User: What is the target, and where does the binder sit? These are the sequences.

Target: MNIQKLLYFFLFWAITSCSHKGIKFKGKINFPAAYVVNGGSNNISVIDLNTWEVRKTIPLNTKGNYPHHISLSPDRKKITIALPEFNFIQTHSQLHQMTDKKGGVIVMNARTGKIERNLPLPKANFNAVFSHDNSEIWSASVTHSGELYVFDAKTGAQKAVITLGADPTELVFSQDGTYVFVALEESSFILAVDTRSKQIKKYMKVDPFPTNVWSGKNGNIYVENKNLKTISIVDEDSLNTYEFIDLKFKPGQVAYNKSLNELWVCQAEDNKVAYFERNNNAWVLKSSIVTGQDAHAVIFSKDEKIAYIVNQKENTVSVIDVEKHQKVKDIPVGQSPNGIVLRE

Starting minibinder: MLSREEVFEKIFDFVGIFGEEYGNPDLARLRNDKDLQKRLSDLIQKIYEAEEESRRYYVSGTITFLYEEGLIPRKDLSDLMEGLYEVLDEVF

Expert: The target is a YNCE-like beta-propeller domain-containing protein from Emticicia, possibly just one domain of it. The binder's fourth and fifth helices cover target loops bearing Glu186 to Ser188, Asp207 to Phe209, and Asn227 to Lys229, and also reach His92 and His144. All structures and outcomes here are model-based predictions, untested by experiment.

User: With the starting design as the reference, is the binder variant with S60M, R74K and M81W worth pursuing?

Expert: No, it is predicted to bind far worse, with no reliable pose. In the reference, binder Ser60 and Met81 lie against target Phe209, while binder Arg74 forms a salt bridge with target Asp207. Added bulk may crowd Phe209, and lysine may bridge less well, but the effects cannot be separated.

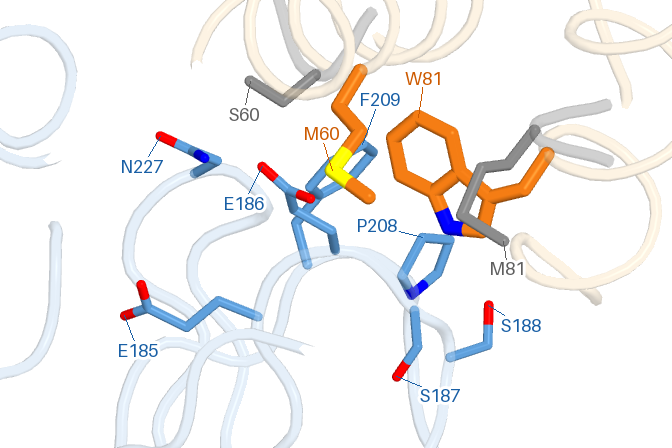
M81W and S60M overlaid on the earlier pose near target Phe209 and Asn227, with old side chains gray, new ones orange and target residues blue. Each close-up shows one of several predicted models, with close polar atoms joined by dashes; only those that persist from model to model count as bonds in the text.

User: Rank R56Y, R74Y and L77Y together against the reference.

Expert: The reference is predicted to bind far more strongly. Binder Arg56 only grazes the target, but Arg74 supplies the salt bridge and Leu77 rests against target Pro208 and Leu228. The variant has no dependable pose, perhaps because tyrosine removes that charge and overfills the leucine's space.

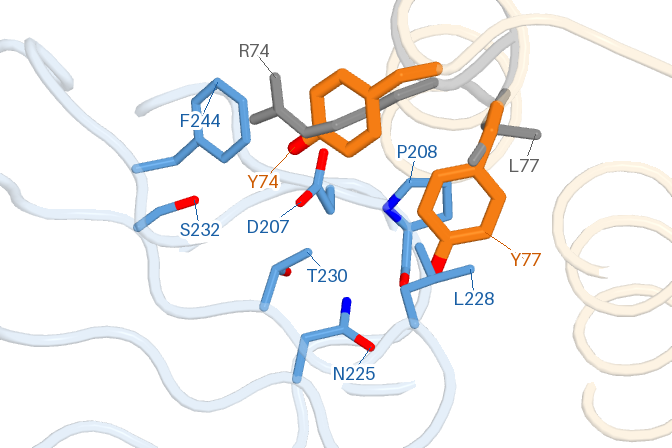
R74Y and L77Y overlaid on the earlier pose near target Asp207, Pro208, Leu228 and Phe244.

User: Good or bad for binding: Y57W?

Expert: Good, by prediction, so this becomes the reference. Binder Tyr57, on the fourth helix, touches target His92 and Ser93. Tryptophan hydrogen-bonds to His92 and contacts His96 and Glu186 as well. Its broader ring, with an NH donor, probably suits this histidine-lined patch.

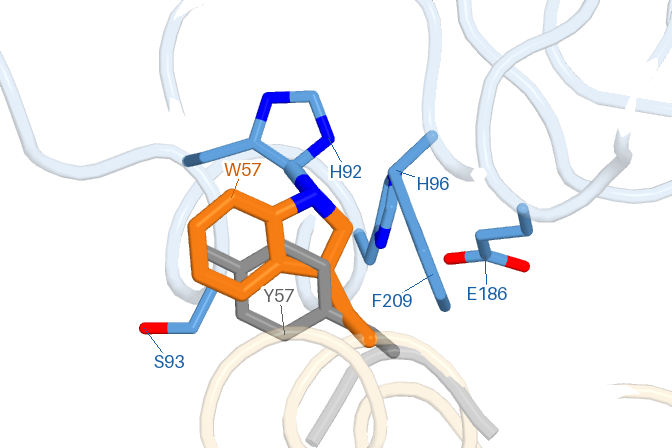
Y57W beside target His92, Ser93, His96 and Glu186.

User: Which direction does binding move with R74H and L77F?

Expert: Sharply downward in the prediction, and the pose becomes uncertain. Binder Arg74 pairs with target Asp207, whereas histidine is shorter and mostly neutral. Phenylalanine may also be too bulky where binder Leu77 meets target Pro208. Either edit could be responsible.

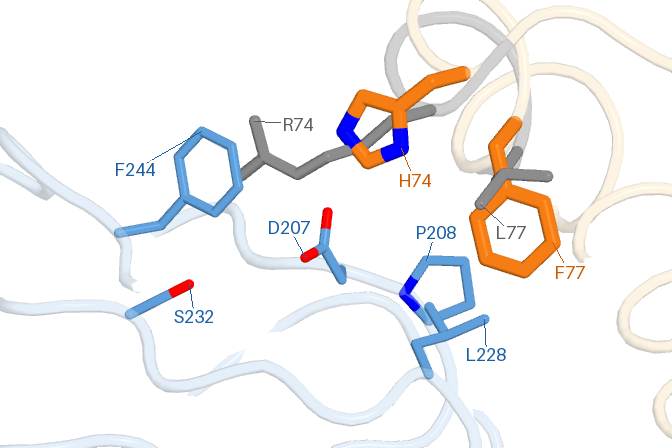
R74H and L77F overlaid on the earlier pose near target Asp207, Pro208 and Leu228.

User: Is W57A worth pursuing?

Expert: No, it is expected to bind worse. Alanine gives up the tryptophan's hydrogen bond and ring contacts, only brushing target Ser93 and Glu186. Binder Glu53 also loses its backbone hydrogen bond with target His144. A methyl group seems too small to reach His92.

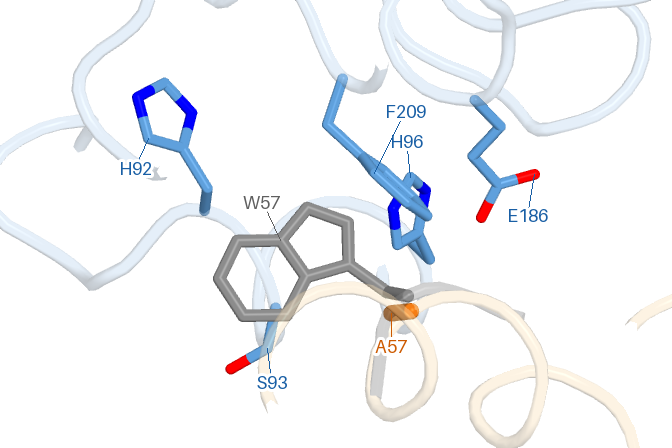
W57A near target His92, Ser93, His96 and Glu186.

User: How does M81Y rank against the reference?

Expert: The reference is far stronger in the prediction, and the variant has no convincing pose. Binder Met81, on the fifth helix, fits against target Ser187 and Phe209. That spot likely accepts a flexible chain more readily than a rigid ring, which could also account for the design containing M81W.

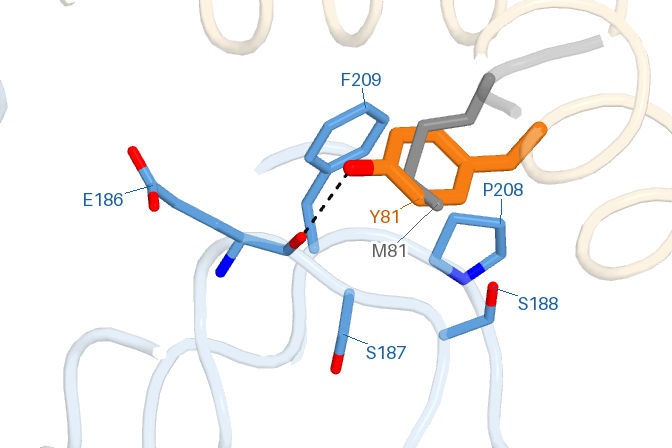
M81Y near target Ser187, Pro208 and Phe209.

User: Is R56K good or bad for binding?

Expert: Bad, according to the model. At binder position 56, arginine and lysine are both positive and both only skim target Glu186 and Phe209, so the contacts do not explain the drop.

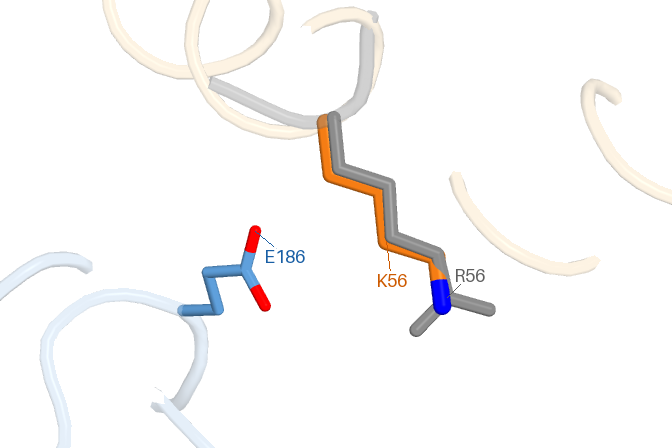
R56K near target Glu186.

User: Which way does binding move with E53D?

Expert: Nowhere; predicted binding stays about flat, and the reference keeps Glu53. The shorter aspartate loses some packing against target His144 but retains the backbone hydrogen bond, suggesting that the extra length matters little.

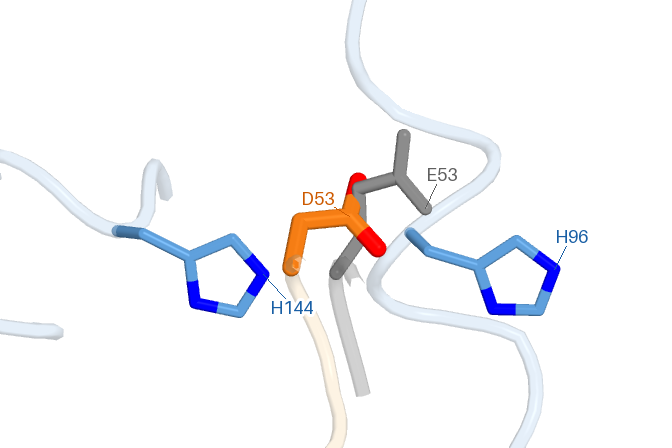
E53D near target His96 and His144.

User: Is T64A worth pursuing?

Expert: Yes, it is predicted to bind better and becomes the reference. Binder Thr64 touches target Asn227, and alanine meets Leu228 too. Binder Ser60 gains a hydrogen bond to Asn227 and Tyr67 gains one to target Asp246, although binder Leu77 loses contact with Leu228. Removing the branched side chain may let the fourth helix settle closer to this loop.

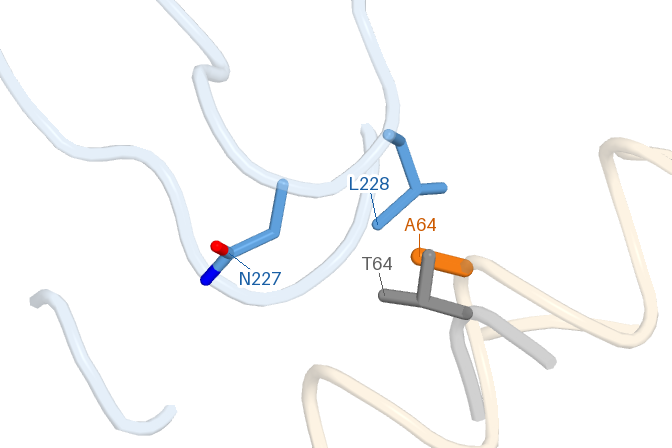
T64A beside target Asn227 and Leu228.

User: Which binds more strongly, the reference or R56Q with L77M?

Expert: The reference, by a large predicted margin. Binder Gln56 now contacts target Glu186, and Met77 extends from target Pro208 to Asp207 and Leu228. However, binder Glu53 trades its hydrogen bond with target His144 for contact with His96, Tyr58 leaves target Ser93, and Tyr85 loses its hydrogen bond to the Glu186 backbone. The new local contacts may come at the expense of the overall fit, though neither edit can be singled out.

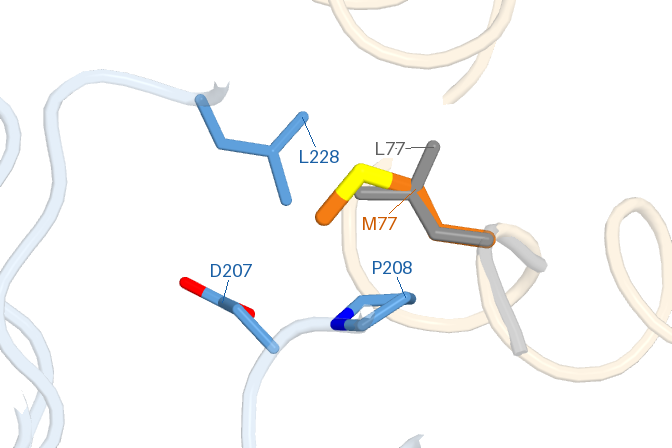
L77M near target Asp207, Pro208 and Leu228.

User: Good or bad: A64H?

Expert: Very bad, in the prediction, leaving no trustworthy pose. Binder Ala64 sits against target Asn227 and Leu228, where an imidazole ring probably has no room. That agrees with alanine outperforming threonine.

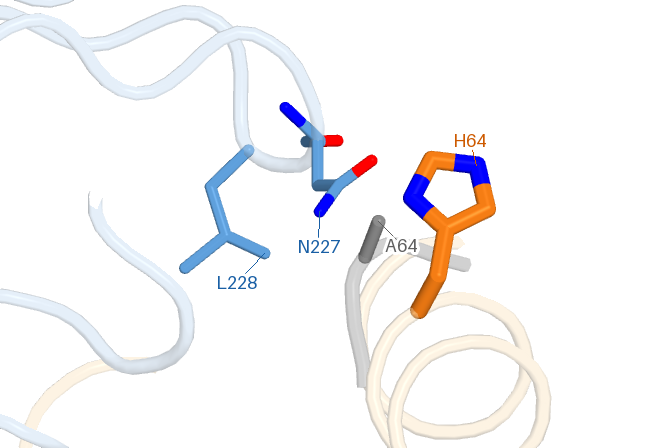
A64H beside target Asn227 and Leu228.

User: Where does binding go with V59I and S60M?

Expert: Steeply downward, as modelled, without a settled pose. Binder Val59 and Ser60 both touch target Phe209, and the serine hydrogen-bonds to target Asn227. Both edits add bulk, and methionine removes the hydroxyl. S60M appears in an earlier poor design too, but never alone, so it is only a suspect.

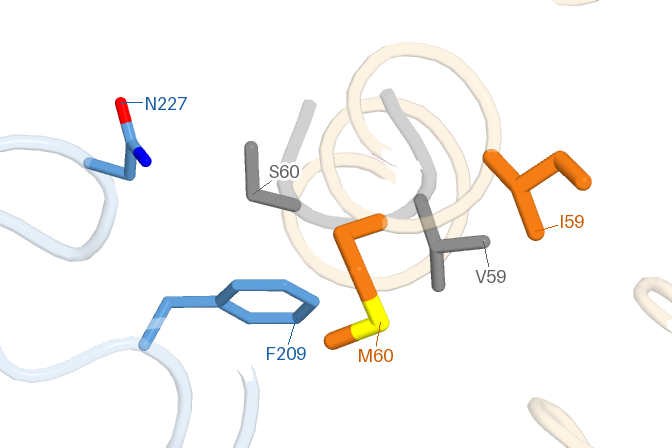
S60M and V59I overlaid on the earlier pose near target Phe209 and Asn227.

User: Is the combination of Y58W, A64L and E68D worth pursuing?

Expert: No, its predicted binding is far worse and its placement unclear. Binder Tyr58 touches target Ser93, and binder Glu68 forms a salt bridge with target Lys229 that a shorter aspartate might miss. Leucine at 64 may crowd Asn227 and Leu228, as histidine seems to. No edit is isolated here.

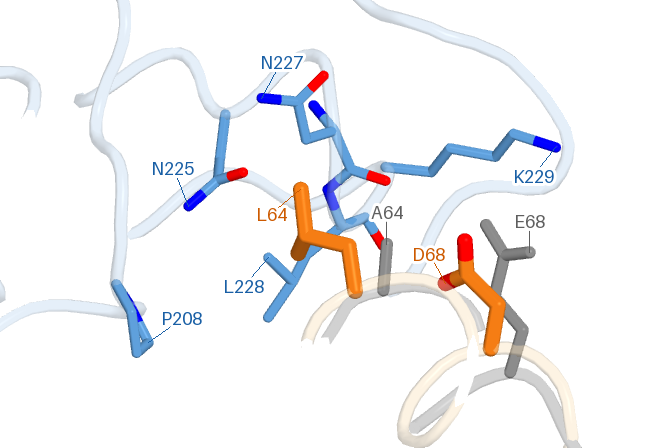
A64L and E68D overlaid on the earlier pose near target Asn227, Leu228 and Lys229.

User: Rank W57N, L77Y and M81Y together against the reference.

Expert: The reference is expected to be much stronger, and the variant finds no reliable pose. The binder loses the ring that meets target His92 and gains rings facing target Pro208 and Phe209. M81Y is very unfavorable alone and might suffice, so little can be said about the other edits.

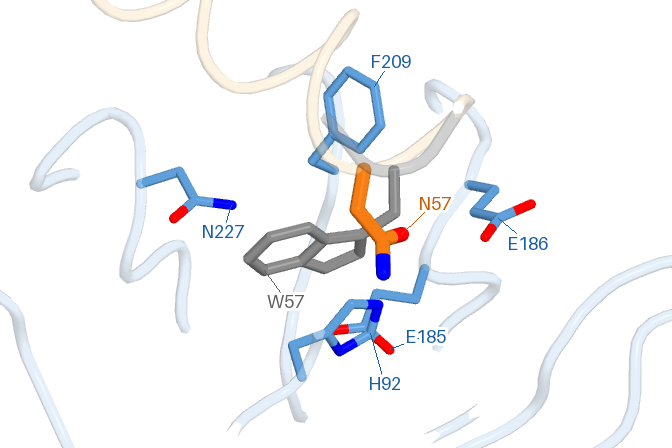
W57N overlaid on the earlier pose near target His92 and Glu186.

User: Good or bad for binding: V15I, W57Y and Y85F?

Expert: Good, the model predicts, and all three carry into the reference. Binder residue 15, on the first helix, has no steady target contact before or after. Tyr57 still touches target His92 without hydrogen-bonding to it. Phe85 stays against target Phe209 but loses the hydrogen bond to the Glu186 backbone, while binder Met81 gains contact with target Pro208.

Neither lost bond appears essential, and nonpolar packing may compensate. Since tryptophan beats tyrosine as a lone edit, the return to Tyr57 cannot be assumed to help.

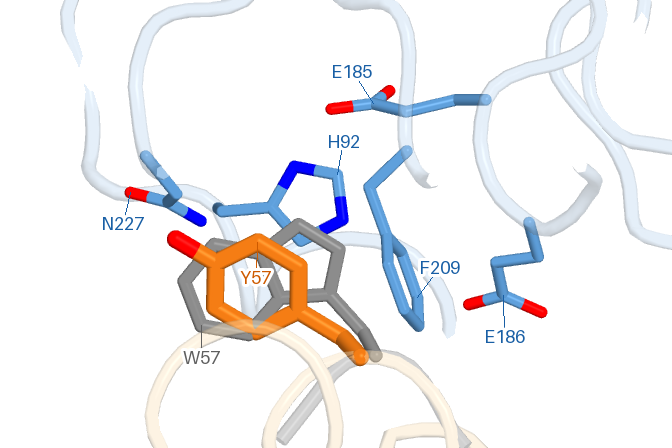
W57Y near target His92, Glu186 and Phe209.

User: Which direction does binding move with T62V and Y67W?

Expert: Upward, by prediction, so both edits are kept. Binder residue 62 makes no lasting target contact either way. Binder Tyr67 hydrogen-bonds to target Asp246, whereas tryptophan bonds to the backbone of target Leu228 and lies against Leu228, Thr230 and Asp246. Binder Ser60 loses its hydrogen bond to Asn227, and Ala64 its contact with Leu228. The wider ring plausibly drives the gain, but valine could contribute through the binder's own packing.

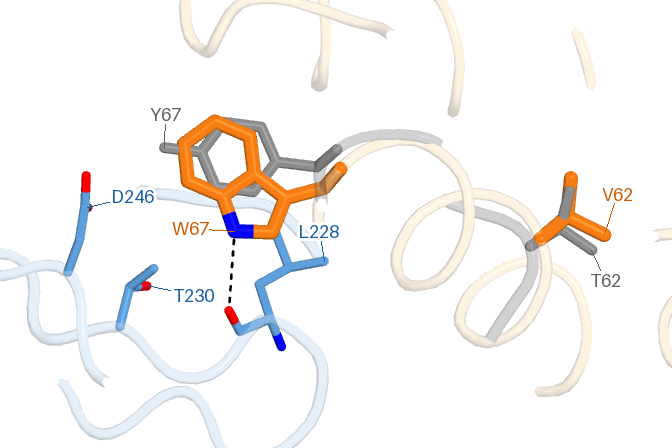
Y67W and T62V, with target Leu228, Thr230 and Asp246.

User: Which design is best overall?

Expert: That last one, carrying V15I, T62V, T64A, Y67W and Y85F relative to the start. It is predicted to bind far better than the starting design, with a confidently modelled interface.

Final sequence: MLSREEVFEKIFDFIGIFGEEYGNPDLARLRNDKDLQKRLSDLIQKIYEAEEESRRYYVSGVIAFLWEEGLIPRKDLSDLMEGLFEVLDEVF

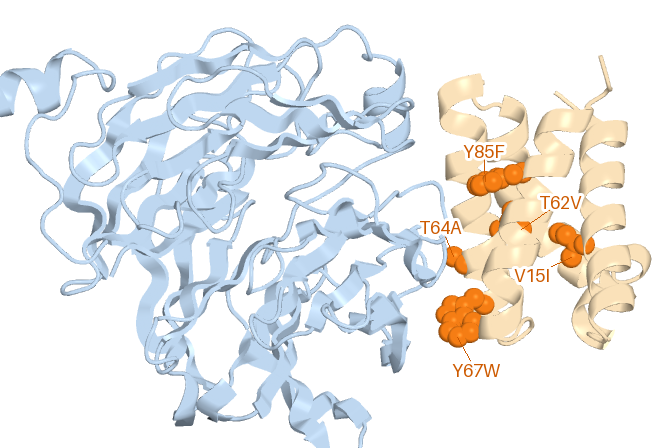
The final complex, with the target pale blue, the binder pale orange and side chains that differ from the start as orange spheres.

User: What does this target want from a binder?

Expert: The predictions favor a close, largely nonpolar fit around target Pro208 and Phe209, supplied by binder Val59, Ser60, Leu77, Met81 and Phe85. They favor a small residue at binder position 64, an aromatic at 57 against target His92, and, less certainly, tryptophan at 67 against target Leu228.

Around this core, the favored design keeps binder Arg74 paired with target Asp207 and Asp246, Glu68 with target Lys229, and Ser78 hydrogen-bonded to target Ser188, though none is varied alone.

The clearest things to avoid are histidine at 64, tyrosine at 81, alanine at 57 and lysine at 56. Enlarging residue 60 or replacing Arg74 or Leu77 also looks unfavorable in the predictions, but that evidence comes only from combined edits.